# Reading a Binder Interface on FosB, One Substitution at a Time

The surface at stake is a patch where loops meet the face of a β-sheet: greasy and aromatic in the middle, with exposed loop backbone and arginines along one side. It belongs to the metallothiol transferase FosB, a bacterial enzyme that confers resistance to the antibiotic fosfomycin. The binder covering it is a 92-residue helical miniprotein. Every structure here, and every verdict on binding, was computed; nothing was measured, and whether any of these designs really binds is unknown.

Target sequence: MTIELDHTIVPSRSQVKSAKLLAELLGVSWAEKSVGPFSPVYINSGLTLDFQETDEEFPIYHVCFRVTEDEFDTILDRIKAAGIKYRSTLRGRMDMQINTAFGGRMIYWNEPDGHQWEMLTVSYARQES

Starting binder sequence: LSKEEVEELADQLLVLAENYASYSENPGEVIKEVSRDFMKRKKLSIEDAREVFEEAVIQIENHYDEDDEFGKELIKEVKKGYEKYVKEVENQ

Predicted complex (target, then binder):
């Protein structure tokens, strides 16, 4: 199969601030504006997150990034340096702990609009990986 | 199952239950069914399922304040999922 998720839109109160923060944490490229009205974060060669600024009510998103062990270390260091609290569970206390239940490492954190970011090194959603 | 294996299985159950229940229209039903399905997929004996369930409660209590409504729902519905699994195994 060759179907790829090419892009998706993430609602935001400030698209430039949201895109910049995520891109700097992940260590990926971004722009204030591309061809269209959104602020893209280039997750990898195949996936873009387009941040769309809106005054409308929007749901809280949960997005999980699968990263390498080295990327996990670097991203976590940036999260700590930014003073961002993180946690080992999706909704529990900000315990500043790493979850290892699936053999890799995993954490959750929130961005300023309340969206829940997650990163992990071993997917629990894909048993055959 | 060793103590470490029980702890790992309980942690895995809770990761799945929390992730799939969050943003669901019926979080309690999702928690219950994820818990039952997890125990079935792991083919747990009734005794092992009990140990995993009891450990899951301990872990919830470690991560949630006792007055946290989502934490209370987790305990309640994981218990229901466990009880449903045990009933299914006993009826085989």
């Amino acid at each position: 199969m060759t179907i790829e998720l090419d892009h998706t839109i993430v609602p935001s109160r400030s698209q430039v601030k949201s895109a910049k923060l995520l891109a700097e944490l992940l260590g990926v490229s971004w722009a204030e504006k591309s061809v269209g009205p959104f602020s893209p974060v280039y997750i990898n060669s195949g996936l873009t997150l387009d941040f769309q600024e809106t005054d409308e009510e929007f749901p809280i998103y949960h997005v999980c990034f699968r990263v390498t062990e080295d990327e996990f270390d670097t991203i976590l260091d940036r999260i700590k340096a930014a003073g961002i609290k993180y946690r080992s569970t999706l909704r529990g206390r900000m315990d500043m702990q790493i979850n290892t239940a699936f053999g890799g490492r995993m954490i959750y954190w929130n961005e300023p609009d309340g969206h829940q970011w997650e990163m992990l090194t071993v997917s629990y959603a894909r048993q055959e990986s | 199952l060793s103590k470490e294996e029980v702890e790992e299985l309980a942690d895995q159950l809770l990761v799945l239950a929390e992730n799939y229940a969050s943003y669901s229209e019926n979080p309690g039903e999702v928690i219950k069914e994820v818990s039952r399905d997890f125990m079935k997929r792991k083919k747990l004996s009734i005794e092992d399922a009990r140990e995993v369930f009891e450990e899951a409660v301990i872990q919830i209590e470690n991560h949630y304040d006792e007055d946290d409504e989502f934490g209370k729902e987790l305990i309640k519905e994981v218990k229901k999922g466990y009880e449903k699994y045990v009933k299914e195994v006993e009826n085989q």

The binder's first helix does most of the work. In the starting model, its Val15 and Leu16 rested on the target's Phe102, its Gln12 and Glu18 hydrogen-bonded to the target's loop backbone, and its Asn19 reached the target's Tyr108 and Tyr124. Further along the chain, the binder's residues 62 to 65 met the target's Arg93. Each trial below changed the working design, the best one up to that point.

## Trial 1: E8I/S22D

Both residues sit on the binder's first helix. Glu8 came only just within reach of the target's Ala101, and Ser22 grazed the target's Leu90 and Arg91.

In the E8I/S22D variant, predicted recognition of the target was far poorer than in the starting design, which remained the working design. The model gave no reliable placement for the binder. With so little contact at either position beforehand, the contacts do not explain so large a drop.

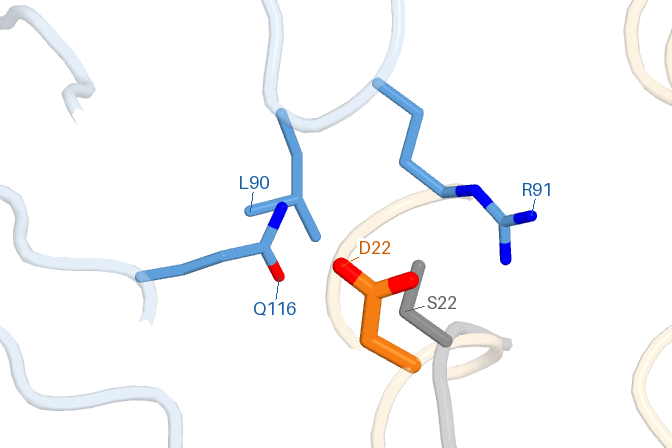
Close-up of S22D, laid onto the earlier design's pose, near the target's Leu90, Arg91 and Gln116; the old side chain is gray, the new one orange and the target's residues blue. Here and below, any dashes link polar atoms that lie close in one sampled model; the text goes by what most predictions agree on, which may be fewer bonds.

## Trial 2: S22R/H63M

Ser22 was changed again, this time with His63 on the third helix. His63 lay against the target's Thr89 and shared a backbone-to-backbone hydrogen bond with the target's Arg93.

Note: S22R/H63M was expected to weaken the complex greatly, and it was dropped. No dependable docked arrangement emerged. One likely contributor is charge, since S22R put a positive side chain near the target's Arg91, but the two substitutions were not separated.

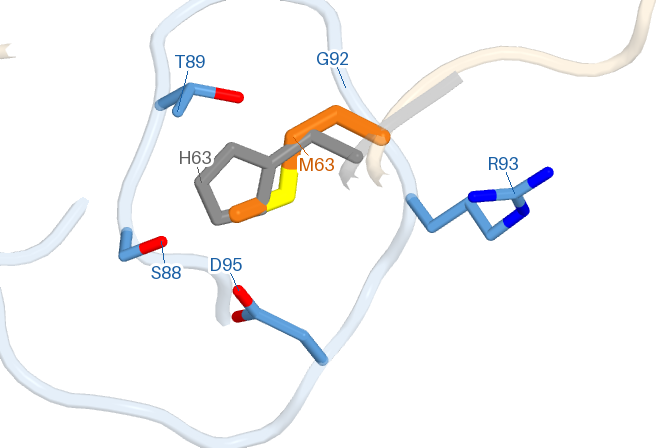
Close-up of H63M near the target's Thr89 and Arg93.

## Trial 3: Q12I/E18Q

The binder's Gln12 hydrogen-bonded to the backbone of the target's Ala101 and rested on Ala101 and Phe102. Its Glu18 hydrogen-bonded to the backbone of the target's Leu90 and Arg91.

With Q12I/E18Q, the complex was predicted to form far less readily, so the working design stood. The binding arrangement could no longer be modelled with any certainty. Isoleucine's side chain cannot hydrogen-bond, which may have cost the Ala101 contact; how much E18Q added is unclear.

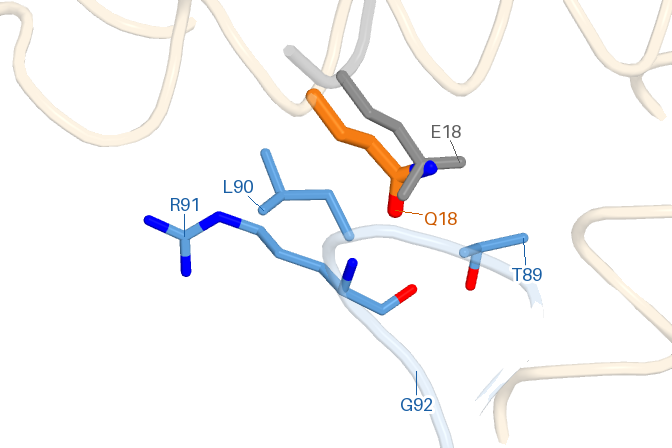
Close-up of E18Q near the target's Leu90 and Arg91.

## Trial 4: L16E/S22D

Leu16, on the first helix, sat against the target's Phe102. Ser22, a turn and a half further on, skirted Leu90 and Arg91.

In the L16E/S22D variant, predicted recognition was much poorer than in the working design, which was kept. The model lost its hold on where the binder sits. A plausible reason is that L16E set a charged side chain against the aromatic Phe102, though S22D had changed too.

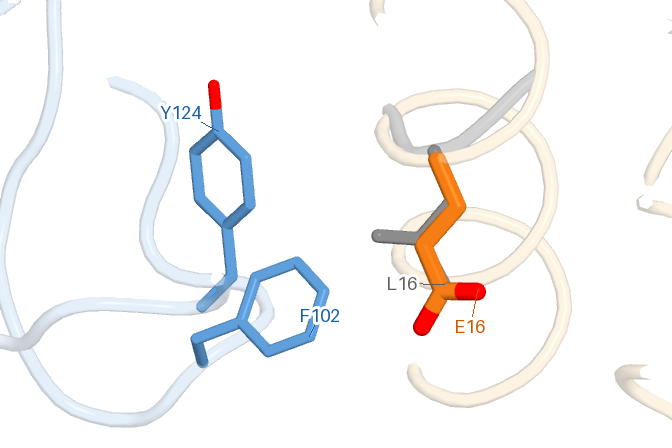
Close-up of L16E, laid onto the earlier design's pose, near the target's Phe102 and Tyr124.

## Trial 5: E8W/Q12I/E18F

Three polar residues of the first helix became hydrophobic together: Glu8, at the fringe of the target's Ala101; Gln12, bonded to Ala101's backbone; and Glu18, bonded to the backbone of Leu90 and Arg91.

Note: E8W/Q12I/E18F was expected to weaken the complex severely, and none of it was kept. The predicted interface was too uncertain to read. Neither isoleucine nor phenylalanine can replace a side-chain hydrogen bond, which probably hurt at positions 12 and 18.

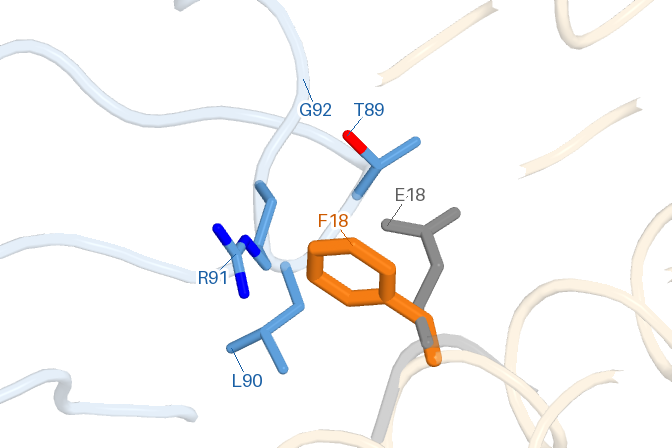
Close-up of E18F, laid onto the earlier design's pose, near the target's Leu90 and Arg91.

## Trial 6: D11S/N19P

The binder's Asp11 hydrogen-bonded to the target's Asn99 and rested on Ala101. Its Asn19 hydrogen-bonded to the target's Tyr108 and Tyr124, also lying against the latter.

With D11S/N19P, the complex was predicted to form less readily, so the working design did not change. Again the pose was unreliable. Proline is a poor fit within a helix and its side chain cannot hydrogen-bond, so N19P is a reasonable suspect, though D11S was never tested apart from it.

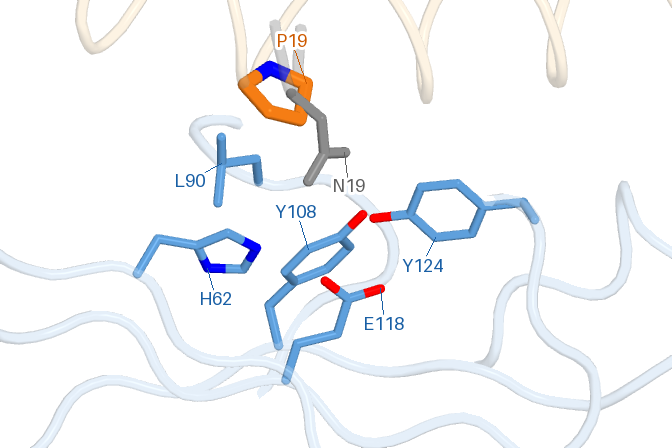
Close-up of N19P near the target's Tyr108 and Tyr124.

## Trial 7: E18L/E61M/D65N

Glu18 held the backbone of the target's Leu90 and Arg91. Glu61, on the third helix, was marginally in touch with the target's Arg93, while Asp65, in the loop that follows, formed a salt bridge with it.

In the E18L/E61M/D65N variant, predicted recognition was far poorer than in the working design, which was retained. No trustworthy pose came out. All three substitutions removed negative charge, two of them close to Arg93, and that loss probably mattered; their shares cannot be told apart.

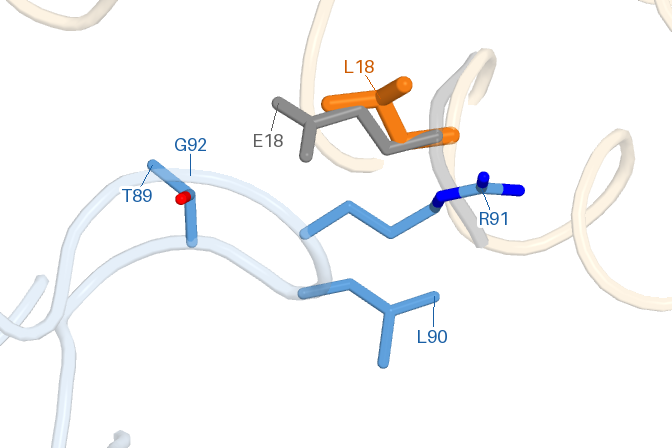
Close-up of E18L, laid onto the earlier design's pose, near the target's Leu90 and Arg91.

## Trial 8: E61P

Glu61 was now changed alone. It had only a marginal contact with the target's Arg93.

Note: E61P was expected to leave the complex essentially unchanged, and it was not carried forward. The pose held: Pro61 made a backbone hydrogen bond to Arg93, and the binder's Leu16 additionally reached the target's Tyr124. The original glutamate side chain evidently contributed little that the model valued.

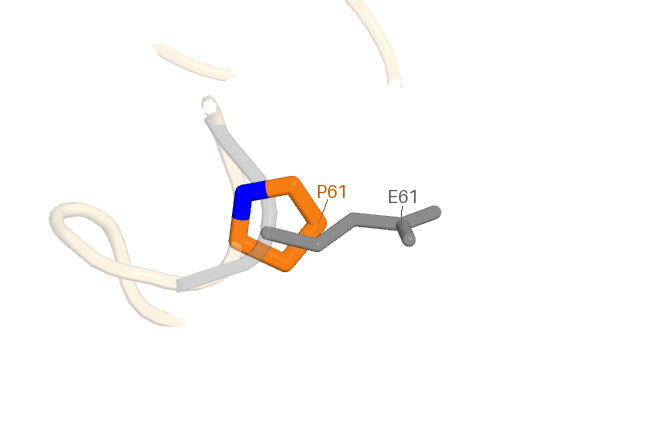
Close-up of E61P, a position with no target residue close enough to be drawn.

## Trial 9: E18M

This trial changed Glu18 by itself, with its hydrogen bonds to the backbone of the target's Leu90 and Arg91.

With E18M, the complex was predicted to form far less readily, and glutamate stayed. The model could not place the binder dependably. Here one substitution carries the whole effect. Methionine is uncharged and nonpolar, so it probably could not stand in for glutamate's hydrogen bonds to the loop.

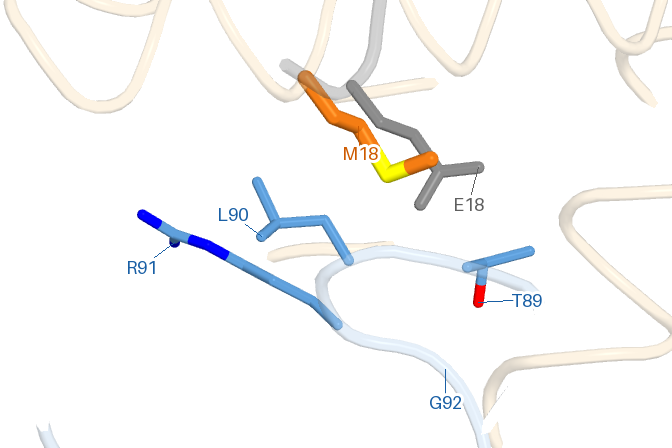
Close-up of E18M near the target's Leu90 and Arg91.

## Trial 10: V30Y/L74M

Val30, on the second helix, and Leu74, on the fourth, both lay away from the target with no lasting contact.

In the V30Y/L74M variant, predicted recognition was about equal to that of the working design, so neither substitution was adopted. Both new residues also stayed clear of the target. The binder's Glu18 shifted slightly, gaining contact with Leu90 but losing its bond to Arg91's backbone. A small effect is unsurprising for positions outside the interface.

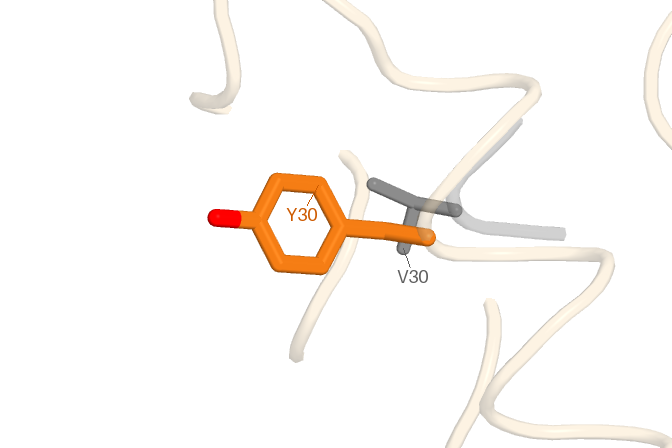
Close-up of V30Y, a position with no target residue close enough to be drawn.

## Trial 11: D11N/H63L

Asp11 hydrogen-bonded to the target's Asn99 and rested on Ala101. His63 lay on Thr89 and paired backbone to backbone with Arg93.

Note: D11N/H63L was expected to strengthen the complex, and both substitutions entered the working design. Asn11 kept both of its predecessor's contacts. Leu63 kept the backbone pairing but not the Thr89 contact. Glu18 gained a hydrogen bond to Thr89 and contact with Arg91, while Asn19 and Tyr23 each lost a packing contact. These mixed changes do not show which substitution helped.

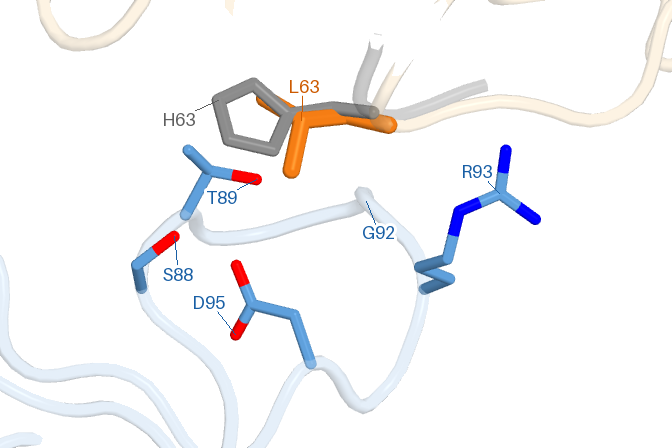
Close-up of H63L near the target's Thr89 and Arg93.

## Trial 12: L16F/Y23V

Leu16 sat on the target's Phe102. Tyr23, in the loop after the first helix, lay on His62 and hydrogen-bonded to Gln116.

With L16F/Y23V, the complex was predicted to form less readily, and both were left out. Phe16 touched Tyr124 as well as Phe102, but Val23 made no steady contact. Glu18 also lost its contacts with Arg91. Valine is smaller than tyrosine and not aromatic, which may explain the lost contacts at position 23, though L16F could share the blame.

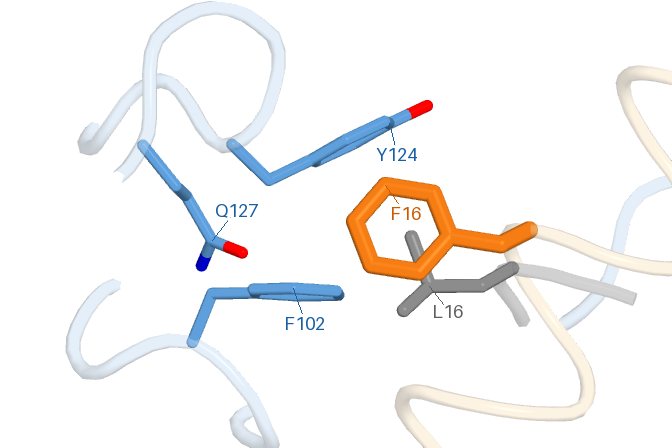
Close-up of L16F near the target's Phe102 and Tyr124.

## Trial 13: V15I/Y23F

Val15, on the first helix, filled a space among the target's Phe102, Met106 and Tyr124. Tyr23 was as before, on His62 and bonded to Gln116.

In the V15I/Y23F variant, predicted recognition improved over the working design, and both substitutions were carried forward. Ile15 kept all of Val15's contacts and added Thr89. Phe23 stayed on His62 without the Gln116 bond. Isoleucine's extra bulk probably suited this greasy pocket, but the pair was not split.

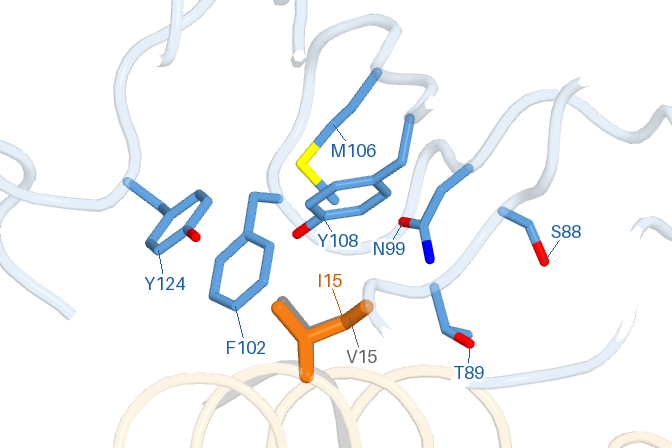
Close-up of V15I near the target's Thr89, Phe102, Met106 and Tyr124.

## Trial 14: D65E

Asp65, in the loop after the third helix, formed a salt bridge with the target's Arg93.

Note: D65E was expected to strengthen the complex, and it joined the working design. Glu65 kept the salt bridge, and Leu63 now rested on Thr89, while Glu18 lost its hydrogen bond to Thr89 and its packing on Arg91. The credit belongs to this substitution alone. Keeping the negative charge opposite arginine makes sense; why the longer side chain did better is not evident from the contacts.

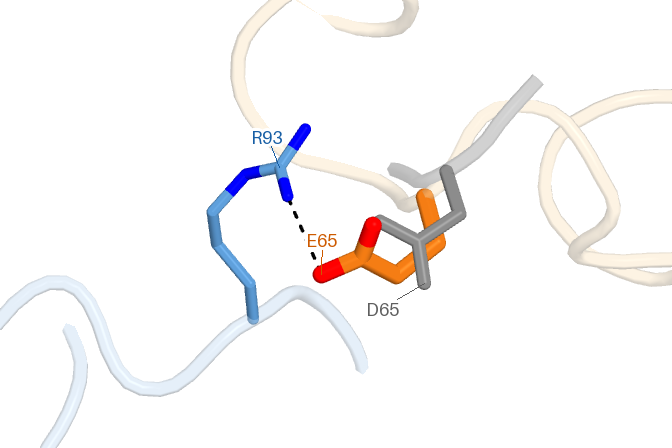
Close-up of D65E near the target's Arg93.

## Trial 15: E18G/S22K/L63R

Glu18 touched Thr89 and Leu90 and bonded to the backbone of Leu90 and Arg91. Ser22 brushed the same two loop residues. Leu63 lay on Thr89 and paired with Arg93's backbone.

With E18G/S22K/L63R, the complex was predicted to form far less readily, and all three were discarded. No firm pose remained. Glycine has no side chain to hold the loop, and the other two added positive charge near the target's arginines; any of these could have contributed.

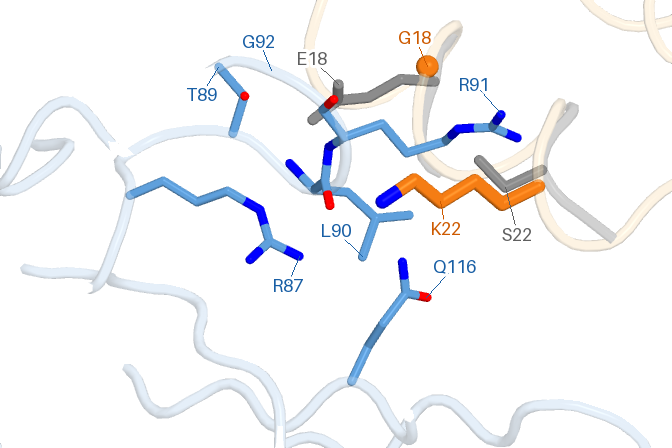
Close-up of E18G and S22K, laid onto the earlier design's pose, near the target's Leu90, Arg91 and Gln116.

## Trial 16: N62Y

Asn62, on the third helix, made a backbone hydrogen bond to the target's Arg93.

In the N62Y variant, predicted recognition was far poorer than in the working design, so asparagine stayed. Tyr62 both hydrogen-bonded to Arg93 and lay against it, yet the neighboring Tyr64 lost its own backbone bond to that arginine. The bulkier side chain may have disturbed this crowded spot, but the contacts alone do not account for so large a loss.

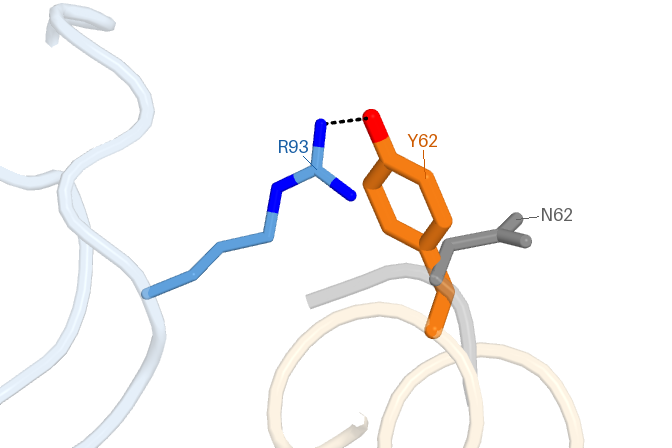
Close-up of N62Y near the target's Arg93.

## Trial 17: S22N

Ser22 was changed on its own, from its glancing position beside the target's Leu90 and Arg91.

Note: S22N was expected to weaken the complex, and it was not kept. Asn22 actually gained contacts, resting on Leu90 and hydrogen-bonding to Gln116. Meanwhile Glu18 lost its contact with Thr89 and its bond to Arg91's backbone. The new contacts may have come at the expense of Glu18's.

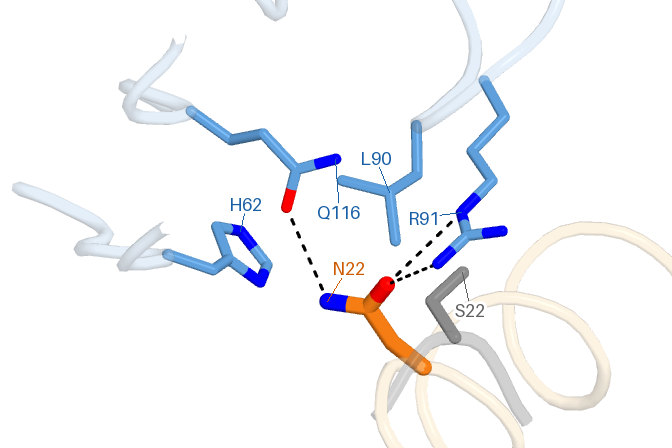
Close-up of S22N near the target's Leu90, Arg91 and Gln116.

## Trial 18: S22N/N62W/V78I

S22N returned with two companions. Asn62 bonded through its backbone to Arg93, and Val78, on the fourth helix, had no steady contact with the target.

With S22N/N62W/V78I, the complex was predicted to form more readily, and all three entered the working design. Asn22 rested on Leu90 and hydrogen-bonded to Arg91 and Gln116, while Trp62 kept the backbone bond to Arg93. Ile78 stayed clear of the target. Since S22N alone had looked worse, the gain depended on its companions, but which one mattered is unresolved.

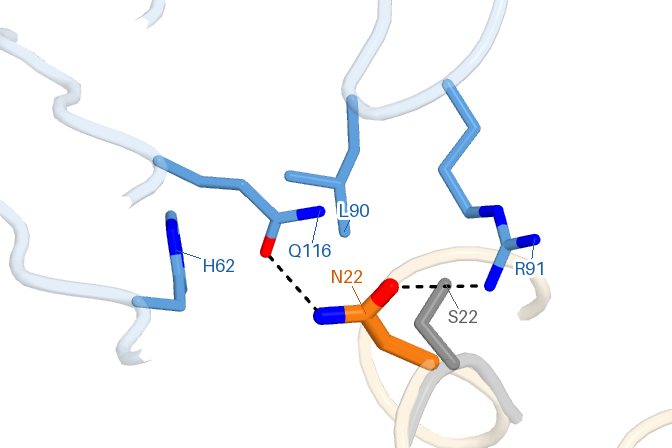
Close-up of S22N, from the S22N/N62W/V78I variant, near the target's Leu90, Arg91 and Gln116.

## Trial 19: N11Y/Q12Y

Asn11 hydrogen-bonded to the target's Asn99 and rested on Ala101. Gln12 bonded to Ala101's backbone and lay on Ala101 and Phe102.

In the N11Y/Q12Y variant, predicted recognition was far poorer than in the working design, which was left as it stood. The model offered no credible pose. Two bulky aromatic side chains probably fitted badly where smaller polar ones had sat, though neither was tried alone.

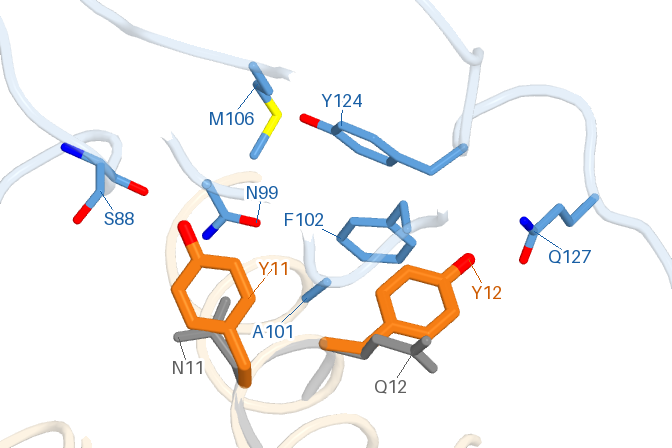
Close-up of N11Y and Q12Y, laid onto the earlier design's pose, near the target's Asn99, Ala101 and Phe102.

## The design that came out on top

The best design overall was the one from Trial 18. It carries D11N, V15I, S22N, Y23F, N62W, H63L, D65E and V78I, and its predicted binding is far better than the starting design's.

Final binder sequence: LSKEEVEELANQLLILAENYANFSENPGEVIKEVSRDFMKRKKLSIEDAREVFEEAVIQIEWLYEEDDEFGKELIKEIKKGYEKYVKEVENQ

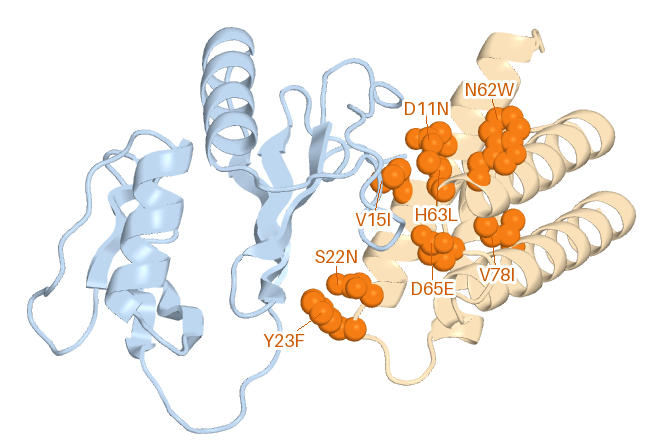
The whole final complex, with the target in pale blue, the binder in pale orange and the side chains that differ from the start as orange spheres.

## What this target wants from a binder

The predictions favor a first helix that is greasy in the middle and polar on either side. Positions 15 and 16 face the target's Phe102 and Tyr124 and call for aliphatic side chains: isoleucine at 15 arrived in a better design, while glutamate and phenylalanine at 16 both appeared in worse ones. Position 23 seems to want an aromatic ring against His62, with the hydroxyl dispensable, though it was always changed alongside another residue.

Glutamate at 18 is the clearest requirement. All five replacements came with large predicted losses, and methionine did so alone. Its hydrogen bonds to the backbone of Leu90 and Arg91 are the likely reason. Glutamine at 12 and asparagine at 11 suit the stretch from Asn99 to Phe102; isoleucine or tyrosine at 12 always accompanied a large loss, never in isolation. Asparagine at 19 should probably stay, and proline there is best avoided.

Around Arg93, position 65 needs a negative charge, with glutamate predicted to beat aspartate. Leucine at 63 is favored over arginine or methionine, on evidence from combined changes only. Position 62 depends on detail: tyrosine alone was predicted to be far worse, while tryptophan was accepted in company. Position 22 depends on context too, as asparagine looked worse alone but belonged to the best combination.

Above all, the predictions advise against adding positive charge beside the target's Arg91 and Arg93, putting a charge against Phe102, or trading Glu18 for a greasy side chain. Positions away from the contact surface, such as 30 and 74, appear to offer little either way.